# Editing a helical minibinder against an anti-sigma factor antagonist

The target, an anti-sigma factor antagonist from Nocardiaceae: MTVTEPVADFIAHIADQEPPAHTTRYSLDSESYSADYAVLRASGELDMSARVDFVETLDRMATENAHVRVDLSEVSFMYSGVANAIIDNARINDGTVSVFAPTRPVRMILDVLGGGDLVVDQ

The starting binder, 65 residues in three helices: MREFYEAMLRLLRRRGLEEEVRELEREYEVFEKLIEESEDSEEAVADAFSQFRRFIQHLLRRAQA

Backbone model:
Amino acid sequence: MTVTEPVADFIAHIADQEPPAHTTRYSLDSESYSADYAVLRASGELDMSARVDFVETLDRMATENAHVRVDLSEVSFMYSGVANAIIDNARINDGTVSVFAPTRPVRMILDVLGGGDLVVDQ
Amino acid sequence: MREFYEAMLRLLRRRGLEEEVRELEREYEVFEKLIEESEDSEEAVADAFSQFRRFIQHLLRRAQA
């Protein structure tokens, strides 16, 4: 029924420590390596605000290229909605998308969401 | 962590933040699956907690805007 005051105090404390909301904490870069092969490189914190940008970027790249590598090696945090967006795109564009996720937190998120088969070693 | 999660849900629902409630519910399910798959690895458990705590921080930033 009611949020306890200690929990509400903890929530307020966490919120006070966060940087200004206008600061973007991720970047996405696309690079073409050949006419049919491109890499989408992501870095930083792929949060809820990153999802739309990620979906639009990956959709465009998967339309323009036979193969797209999603490089998550510099991602420190991944909201599950971004992981689902990658998986959904890969299922729609069968055979087009692979994921490089060398860090355990990112790889495990992909695994538990059913995207482990997309992960490549390089 | 369940007691904290349930308190968070009640707070968000009281404020009418339906999208944030749905996102929190989904992310908590992911957290639970990560814990289950960690098989007593201290590092994997720590990773799961870190990811969920960072999600909470981002969620709260958005709810304050």
């Amino acid at each position: 029924m009611t949020v306890t005051e200690p929990v509400a105090d903890f929530i307020a404390h966490i919120a006070d420590q966060e940087p200004p909301a206008h600061t973007t904490r991720y970047s996405l870069d696309s690079e073409s390596y050949s006419a049919d092969y491109a890499v989408l490189r992501a870095s930083g914190e792929l949060d809820m605000s990153a999802r739309v940008d990620f979906v639009e970027t990956l959709d465009r790249m998967a339309t323009e290229n036979a193969h797209v590598r999603v490089d998550l090696s510099e991602v420190s945090f991944m909201y599950s909605g971004v992981a689902n967006a990658i998986i959904d795109n890969a299922r729609i564009n069968d055979g087009t998308v692979s994921v490089f996720a060398p860090t355990r937190p990112v790889r495990m998120i992909l695994d538990v969401l059913g995207g482990g088969d997309l992960v490549v070693d390089q | 962590m369940r007691e904290f999660y349930e308190a968070m849900l009640r707070l968000l629902r009281r404020r009418g933040l339906e999208e944030e409630v749905r996102e929190l519910e989904r992310e908590y399910e992911v957290f639970e699956k990560l814990i289950e798959e960690s098989e007593d690895s201290e590092e994997a458990v720590a990773d799961a907690f870190s990811q969920f705590r960072r999600f909470i921080q981002h969620l709260l930033r958005r709810a304050q805007a």

Binder helix 3 lies across the target loops bearing E45, D47, M48 and S76 to Y79. Helix 2 meets target M48, S80 and a hydrophobic patch of M108, I109 and V112, while helix 1 rests against target V7, F10 and I11.

All structures and binding effects described here are computed predictions, not measurements. Each mutant is made from, and compared with, the best design so far, called the template.

## The central loops and their flanks

The first mutant, F55R, is predicted to bind far more weakly. Binder F55 nestles among target M48, F77 and Y79, whereas the arginine mutant has no reliably modelled binding mode. A charged group is probably a poor substitute for an aromatic ring in these hydrophobic surroundings, and F55 stays.

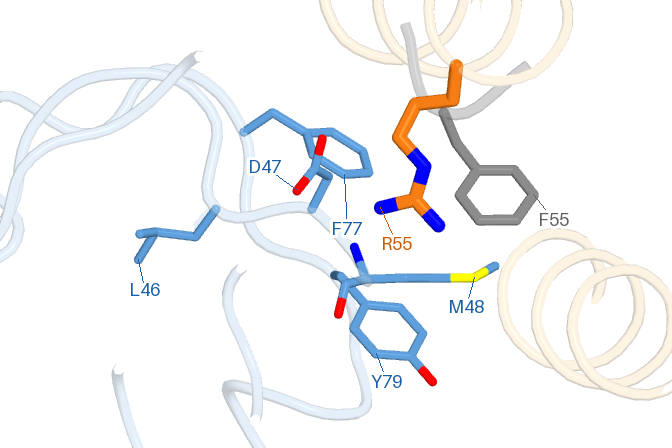
F55R near target M48, F77 and Y79, with the old side chain in gray, the new one in orange and target residues in blue. Throughout, dashed lines are the polar contacts of just the one model drawn; the discussion ignores those that don't recur across predictions.

R54K is expected to enhance affinity and enters the template. The arginine forms a salt bridge with target E45, hydrogen-bonds to S76 and touches F77. Lysine keeps only the bond to the S76 backbone and the F77 contact, so the contacts do not explain the gain.

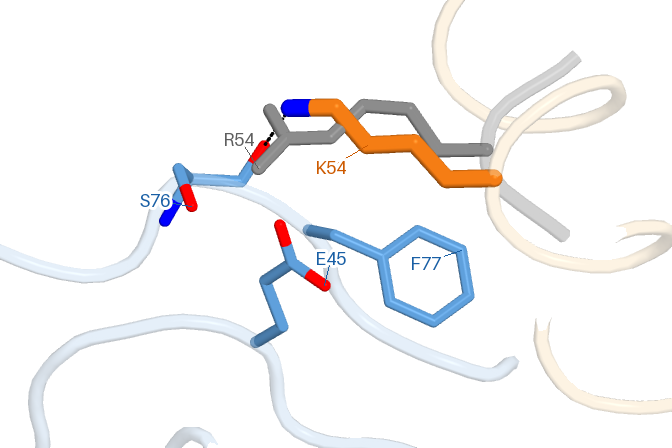
R54K beside target E45, S76 and F77.

The F4D mutant is predicted to bind more tightly and becomes the template. Phenylalanine lies against target V7 and F10, while aspartate touches only F10. Elsewhere, binder E27 gains contact with target Y79, although other contacts lapse, including that of binder M8 with target I11. The benefit has no clear source, but position 4 apparently needs no aromatic ring.

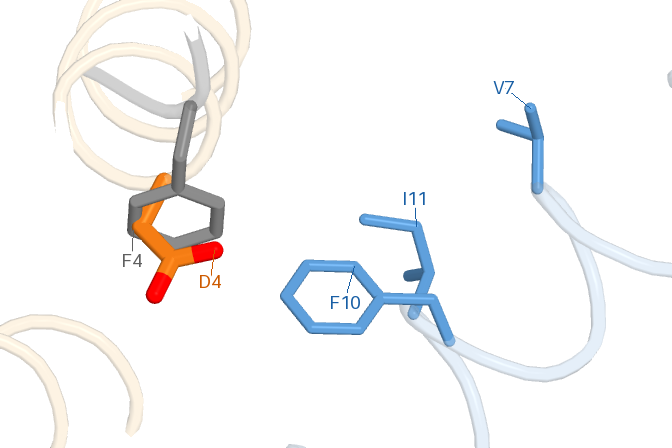
F4D with target V7, F10 and I11.

The binder edit D47E is expected to reduce affinity, so aspartate remains. Glutamate still touches target R104, P105 and M108 but loses the salt bridge to R104, and binder Q51 loses its hold on target I109 and the M78 backbone. Since the charge is unchanged, the extra methylene probably misplaces the carboxylate.

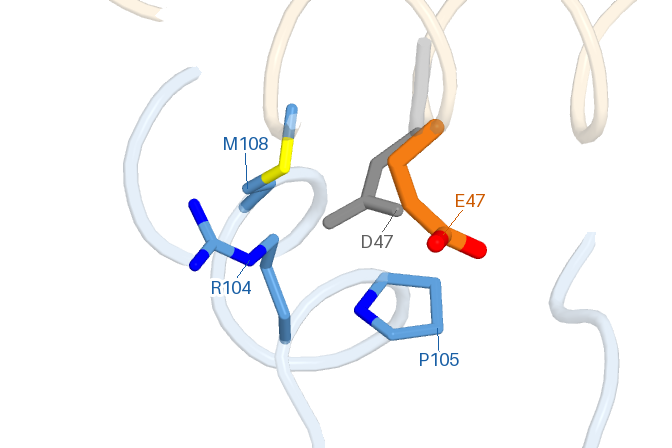
Binder D47E beside target R104, P105 and M108.

## Around target M48 and Y79

With L59F, the binder is predicted to bind more weakly, and the edit is dropped. Either side chain only grazes target M48, so the larger ring adds little locally. Binder A7 and I56 gain contacts with target V7 and F10 respectively, while binder E23 stops resting against target Y79. These scattered changes offer no clear cause.

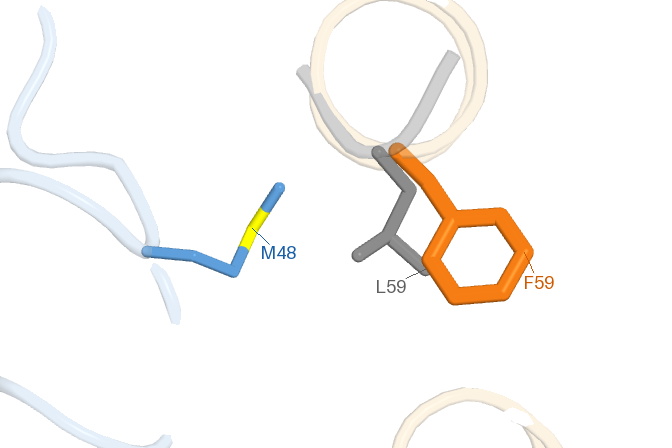
L59F next to target M48.

H58R is expected to reduce affinity, and the template keeps histidine. H58 hydrogen-bonds to target E45 and D47 and lies against F77. Arginine makes salt bridges to those acids, but leaves F77 and approaches the positive target R25; binder E23 also loses target M48 and Y79. Repulsion and poorer fit may outweigh the new charge pairing.

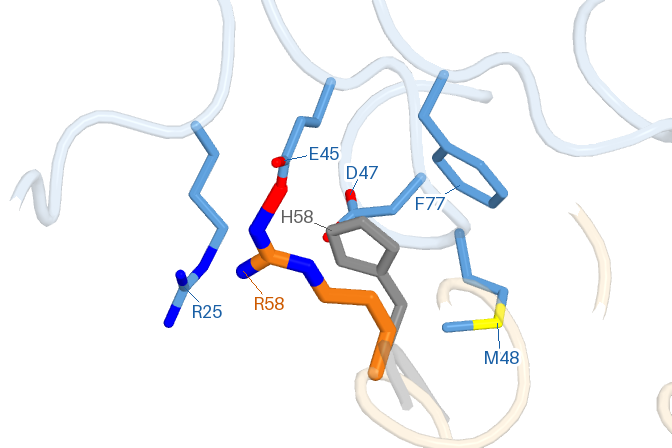
H58R among target R25, E45, D47 and F77.

The E20K mutant is predicted to bind more weakly and is set aside. Glutamate only brushes target M48, and lysine makes no lasting contact. The effect may be indirect: binder E23, a helical turn away, loses its contacts with target M48 and Y79, perhaps because the new positive charge draws it aside.

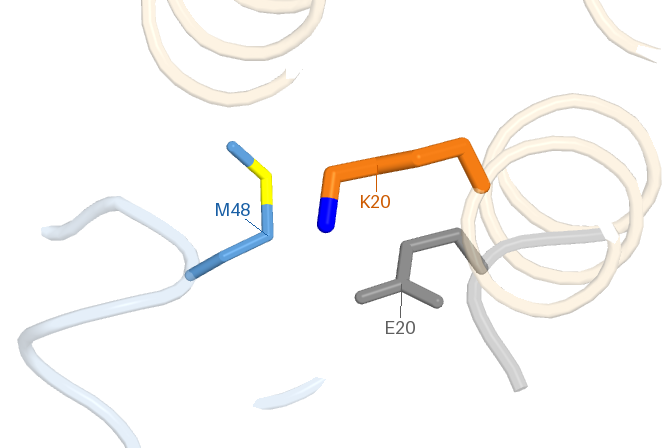
E20K near target M48.

E27N is expected to reduce affinity greatly, so E27 stays. Glutamate lies against target Y79 and S80 and hydrogen-bonds to the S80 backbone and side chain. Asparagine retains only the side-chain bond, and the bonds from binder Q51 to target M78 and binder H58 to target D47 also disappear. Reach, negative charge or both seem to matter here.

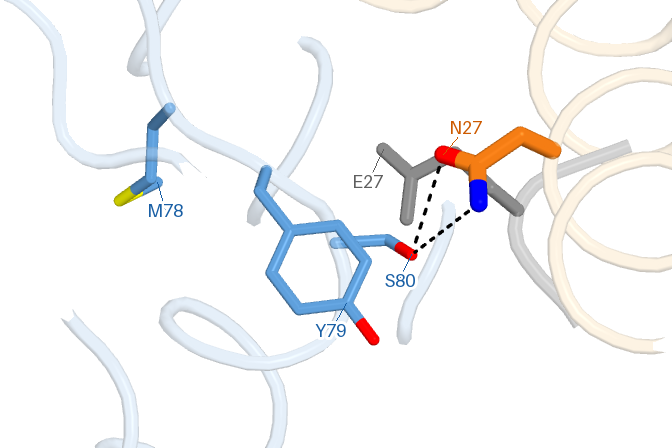
E27N with target M78, Y79 and S80.

## The target helices and the surface around F77

A mutant combining E23M, K33R and I56L is predicted to bind more tightly, and all three edits join the template. Binder M23 keeps contact with target M48 but gives up Y79, suggesting that the earlier hydrogen bond to Y79 is dispensable. R33 maintains the contact with target V112 and adds a hydrogen bond to its backbone. L56 reaches target I14, where isoleucine had no steady partner. Any of these edits could help, but none is tested alone.

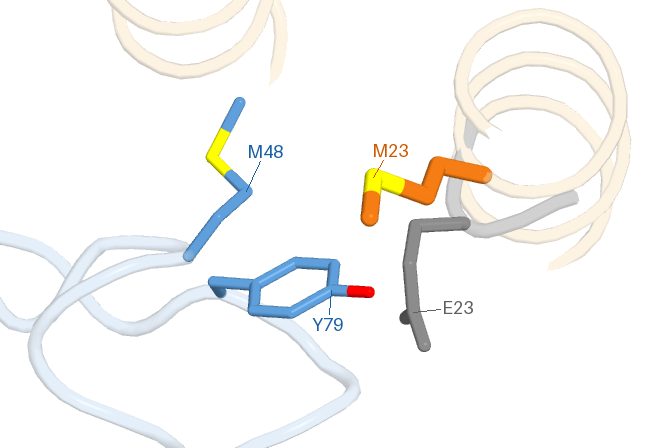
E23M beside target M48 and Y79.

Together, M23I, Q51I and Q57I leave predicted affinity about the same and are not adopted. Position 23 trades target M48 for Y79. I51 loses target F77 and the hydrogen bonds to the S76 and M78 backbones, but still meets P105 and I109. I57 stays against target I14 and E18 without the bond to the I14 backbone, and binder E27 loses its bond to the target S80 backbone. Hydrophobic packing may offset these polar losses, although the individual effects cannot be separated.

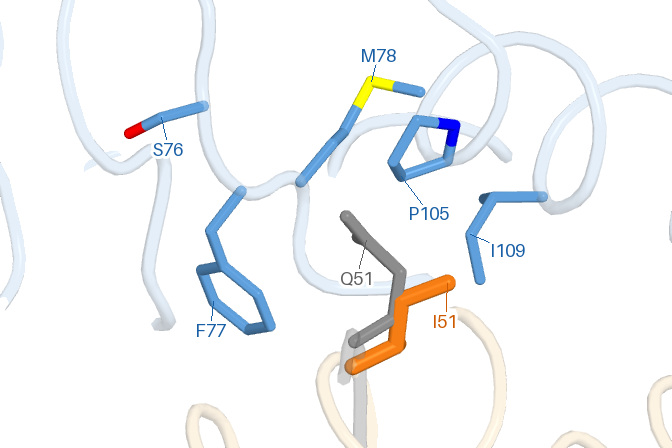
Q51I among target S76, F77, M78, P105 and I109.

L60A is expected to have little effect on affinity, and the template stands. Leucine rests on target I11 and I14, which alanine scarcely reaches. This hydrophobic contact therefore seems to contribute little.

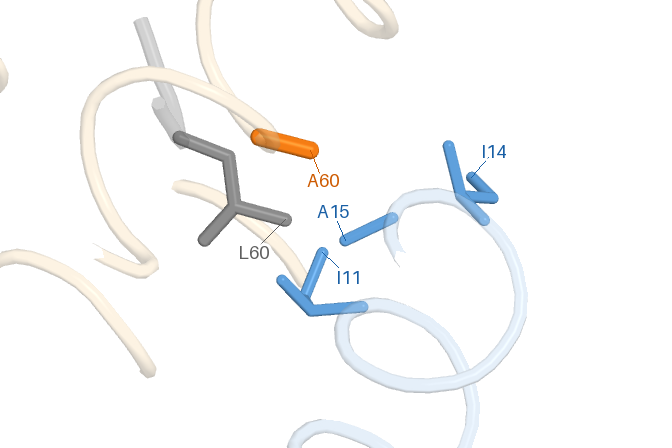
L60A with target I11, I14 and A15.

The L59A mutant is predicted to bind about as tightly as the template, which keeps leucine. Alanine largely withdraws from target M48, while binder R62 comes into contact with it. Taken with L59F, this suggests that position 59 tolerates a smaller side chain better than an aromatic one.

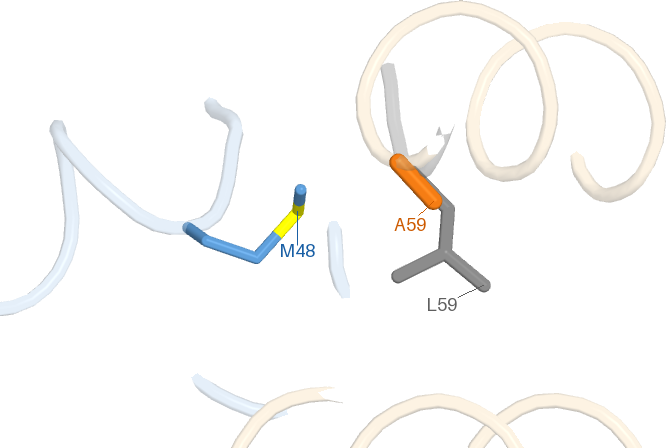
L59A next to target M48.

The combination of E3F, M23Q and Q51N is expected to reduce affinity sharply and is discarded. Binder F3 gains a contact with target F10, and Q23 still touches target M48. N51 keeps target F77 but loses P105, I109 and the backbone bonds to S76 and M78. The shorter amide is a plausible cause, though the other edits may contribute.

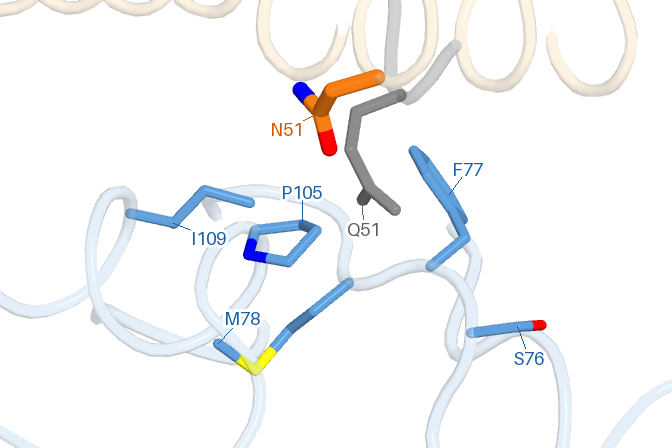
Q51N among target S76, F77, M78, P105 and I109.

A44Y leaves predicted affinity essentially unchanged and is not carried forward. Tyrosine preserves alanine's contact with target M108 and also reaches R104. There appears to be room for a large residue here, but no reward for filling it.

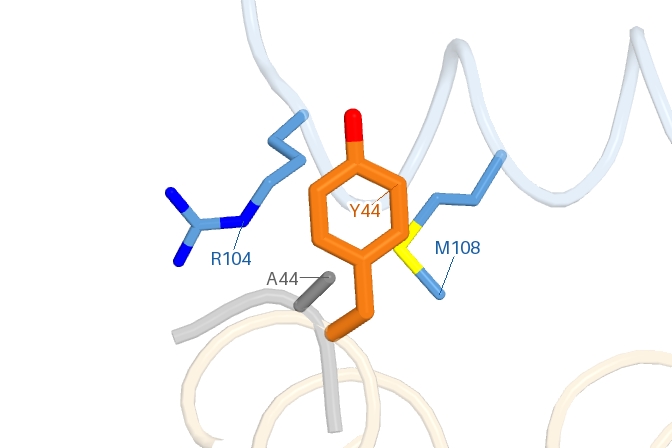
A44Y beside target R104 and M108.

With R14Q, F55R and L60I, the binder is predicted to bind far more weakly, and the template is retained. In the template, R14 skims target V7, F55 sits among target M48, F77 and Y79, and L60 meets target I11 and I14. The mutant cannot be placed reliably, so its contacts are unknown. F55R is the likeliest cause, since it has a similar effect alone.

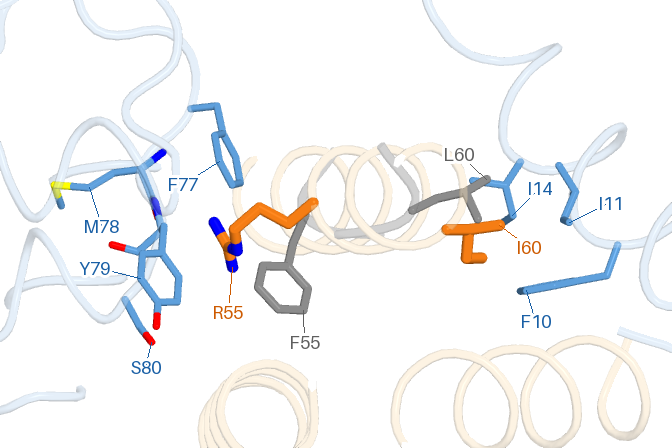
F55R and L60I, overlaid on the template's pose, near target I11, I14, F77 and Y79.

The mutant carrying E27Q, S38V and Q51N is predicted to bind much more weakly and is rejected. Its position on the target is too uncertain to assign contacts. Binder S38 only grazes target M108, whereas E27 and Q51 hydrogen-bond to the target stretch from S76 to S80. Neutralizing the first and shortening the second may loosen this grip, but neither change is isolated.

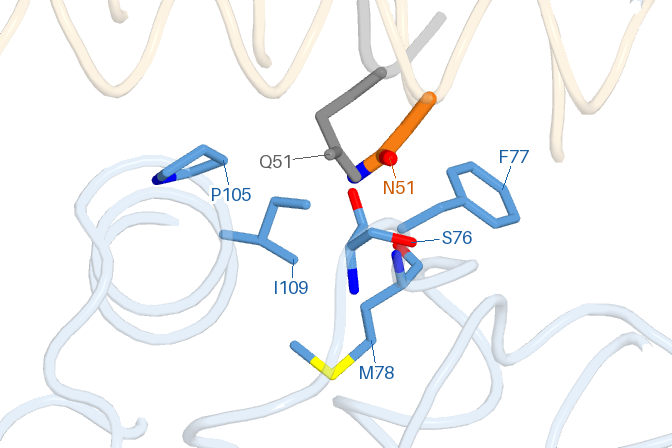
Q51N, overlaid on the template's pose, with target S76, F77, M78, P105 and I109.

Q51K is expected to reduce affinity greatly, and glutamine stays. Lysine touches target F77 and I109 but loses P105 and the backbone bonds to S76 and M78. Binder E27 also ceases to lie against target Y79 and S80. Because the isoleucine-containing mutant loses the same bonds at position 51 with little net effect, placing a charge among hydrophobic residues is the more likely problem.

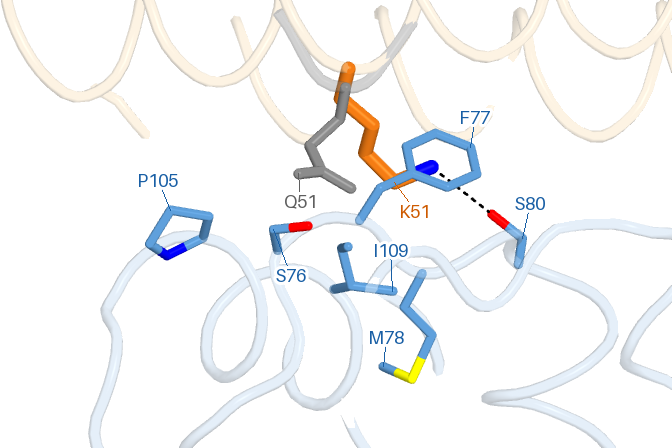
Q51K among target S76, F77, M78, P105 and I109.

## What the target wants from a binder

The best design overall carries F4D, E23M, K33R, R54K and I56L, and is predicted to bind far more tightly than the starting binder.

Its sequence: MREDYEAMLRLLRRRGLEEEVRMLEREYEVFERLIEESEDSEEAVADAFSQFRKFLQHLLRRAQA

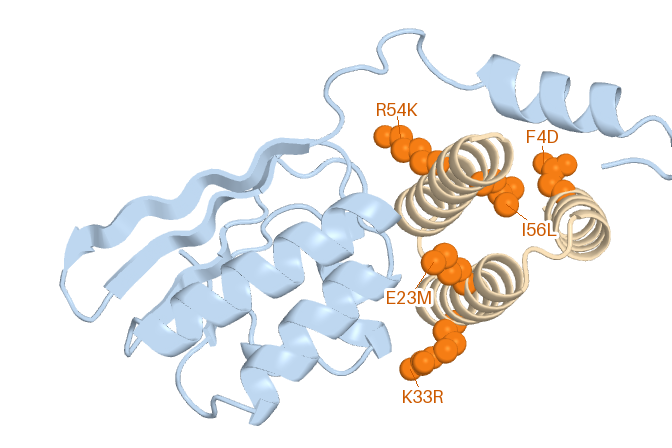
The final complex, with the target in pale blue, the binder in pale orange and side chains that differ from the start as orange spheres.

The predictions favor an interface centred on binder positions 55, 27 and 51. An aromatic F55 suits target M48, F77 and Y79, and a long, acidic E27 reaches target S80. Position 51 favors an uncharged side chain that reaches target P105 and I109: glutamine also bonds to the loop backbone, while isoleucine is tolerated in one combination. Around this centre, binder H58 fits target E45 and D47, and binder D47 pairs with target R104.

The predicted gains come from the surrounding binder positions: aspartate at 4, lysine at 54, and M23, R33 and L56 as a group. Positions 59 and 60 each accept alanine, and 44 accepts tyrosine, without benefit. The predictions disfavor a positive side chain at 20, 51, 55 or 58, asparagine at 27 and possibly 51, glutamate at 47, and phenylalanine at 59.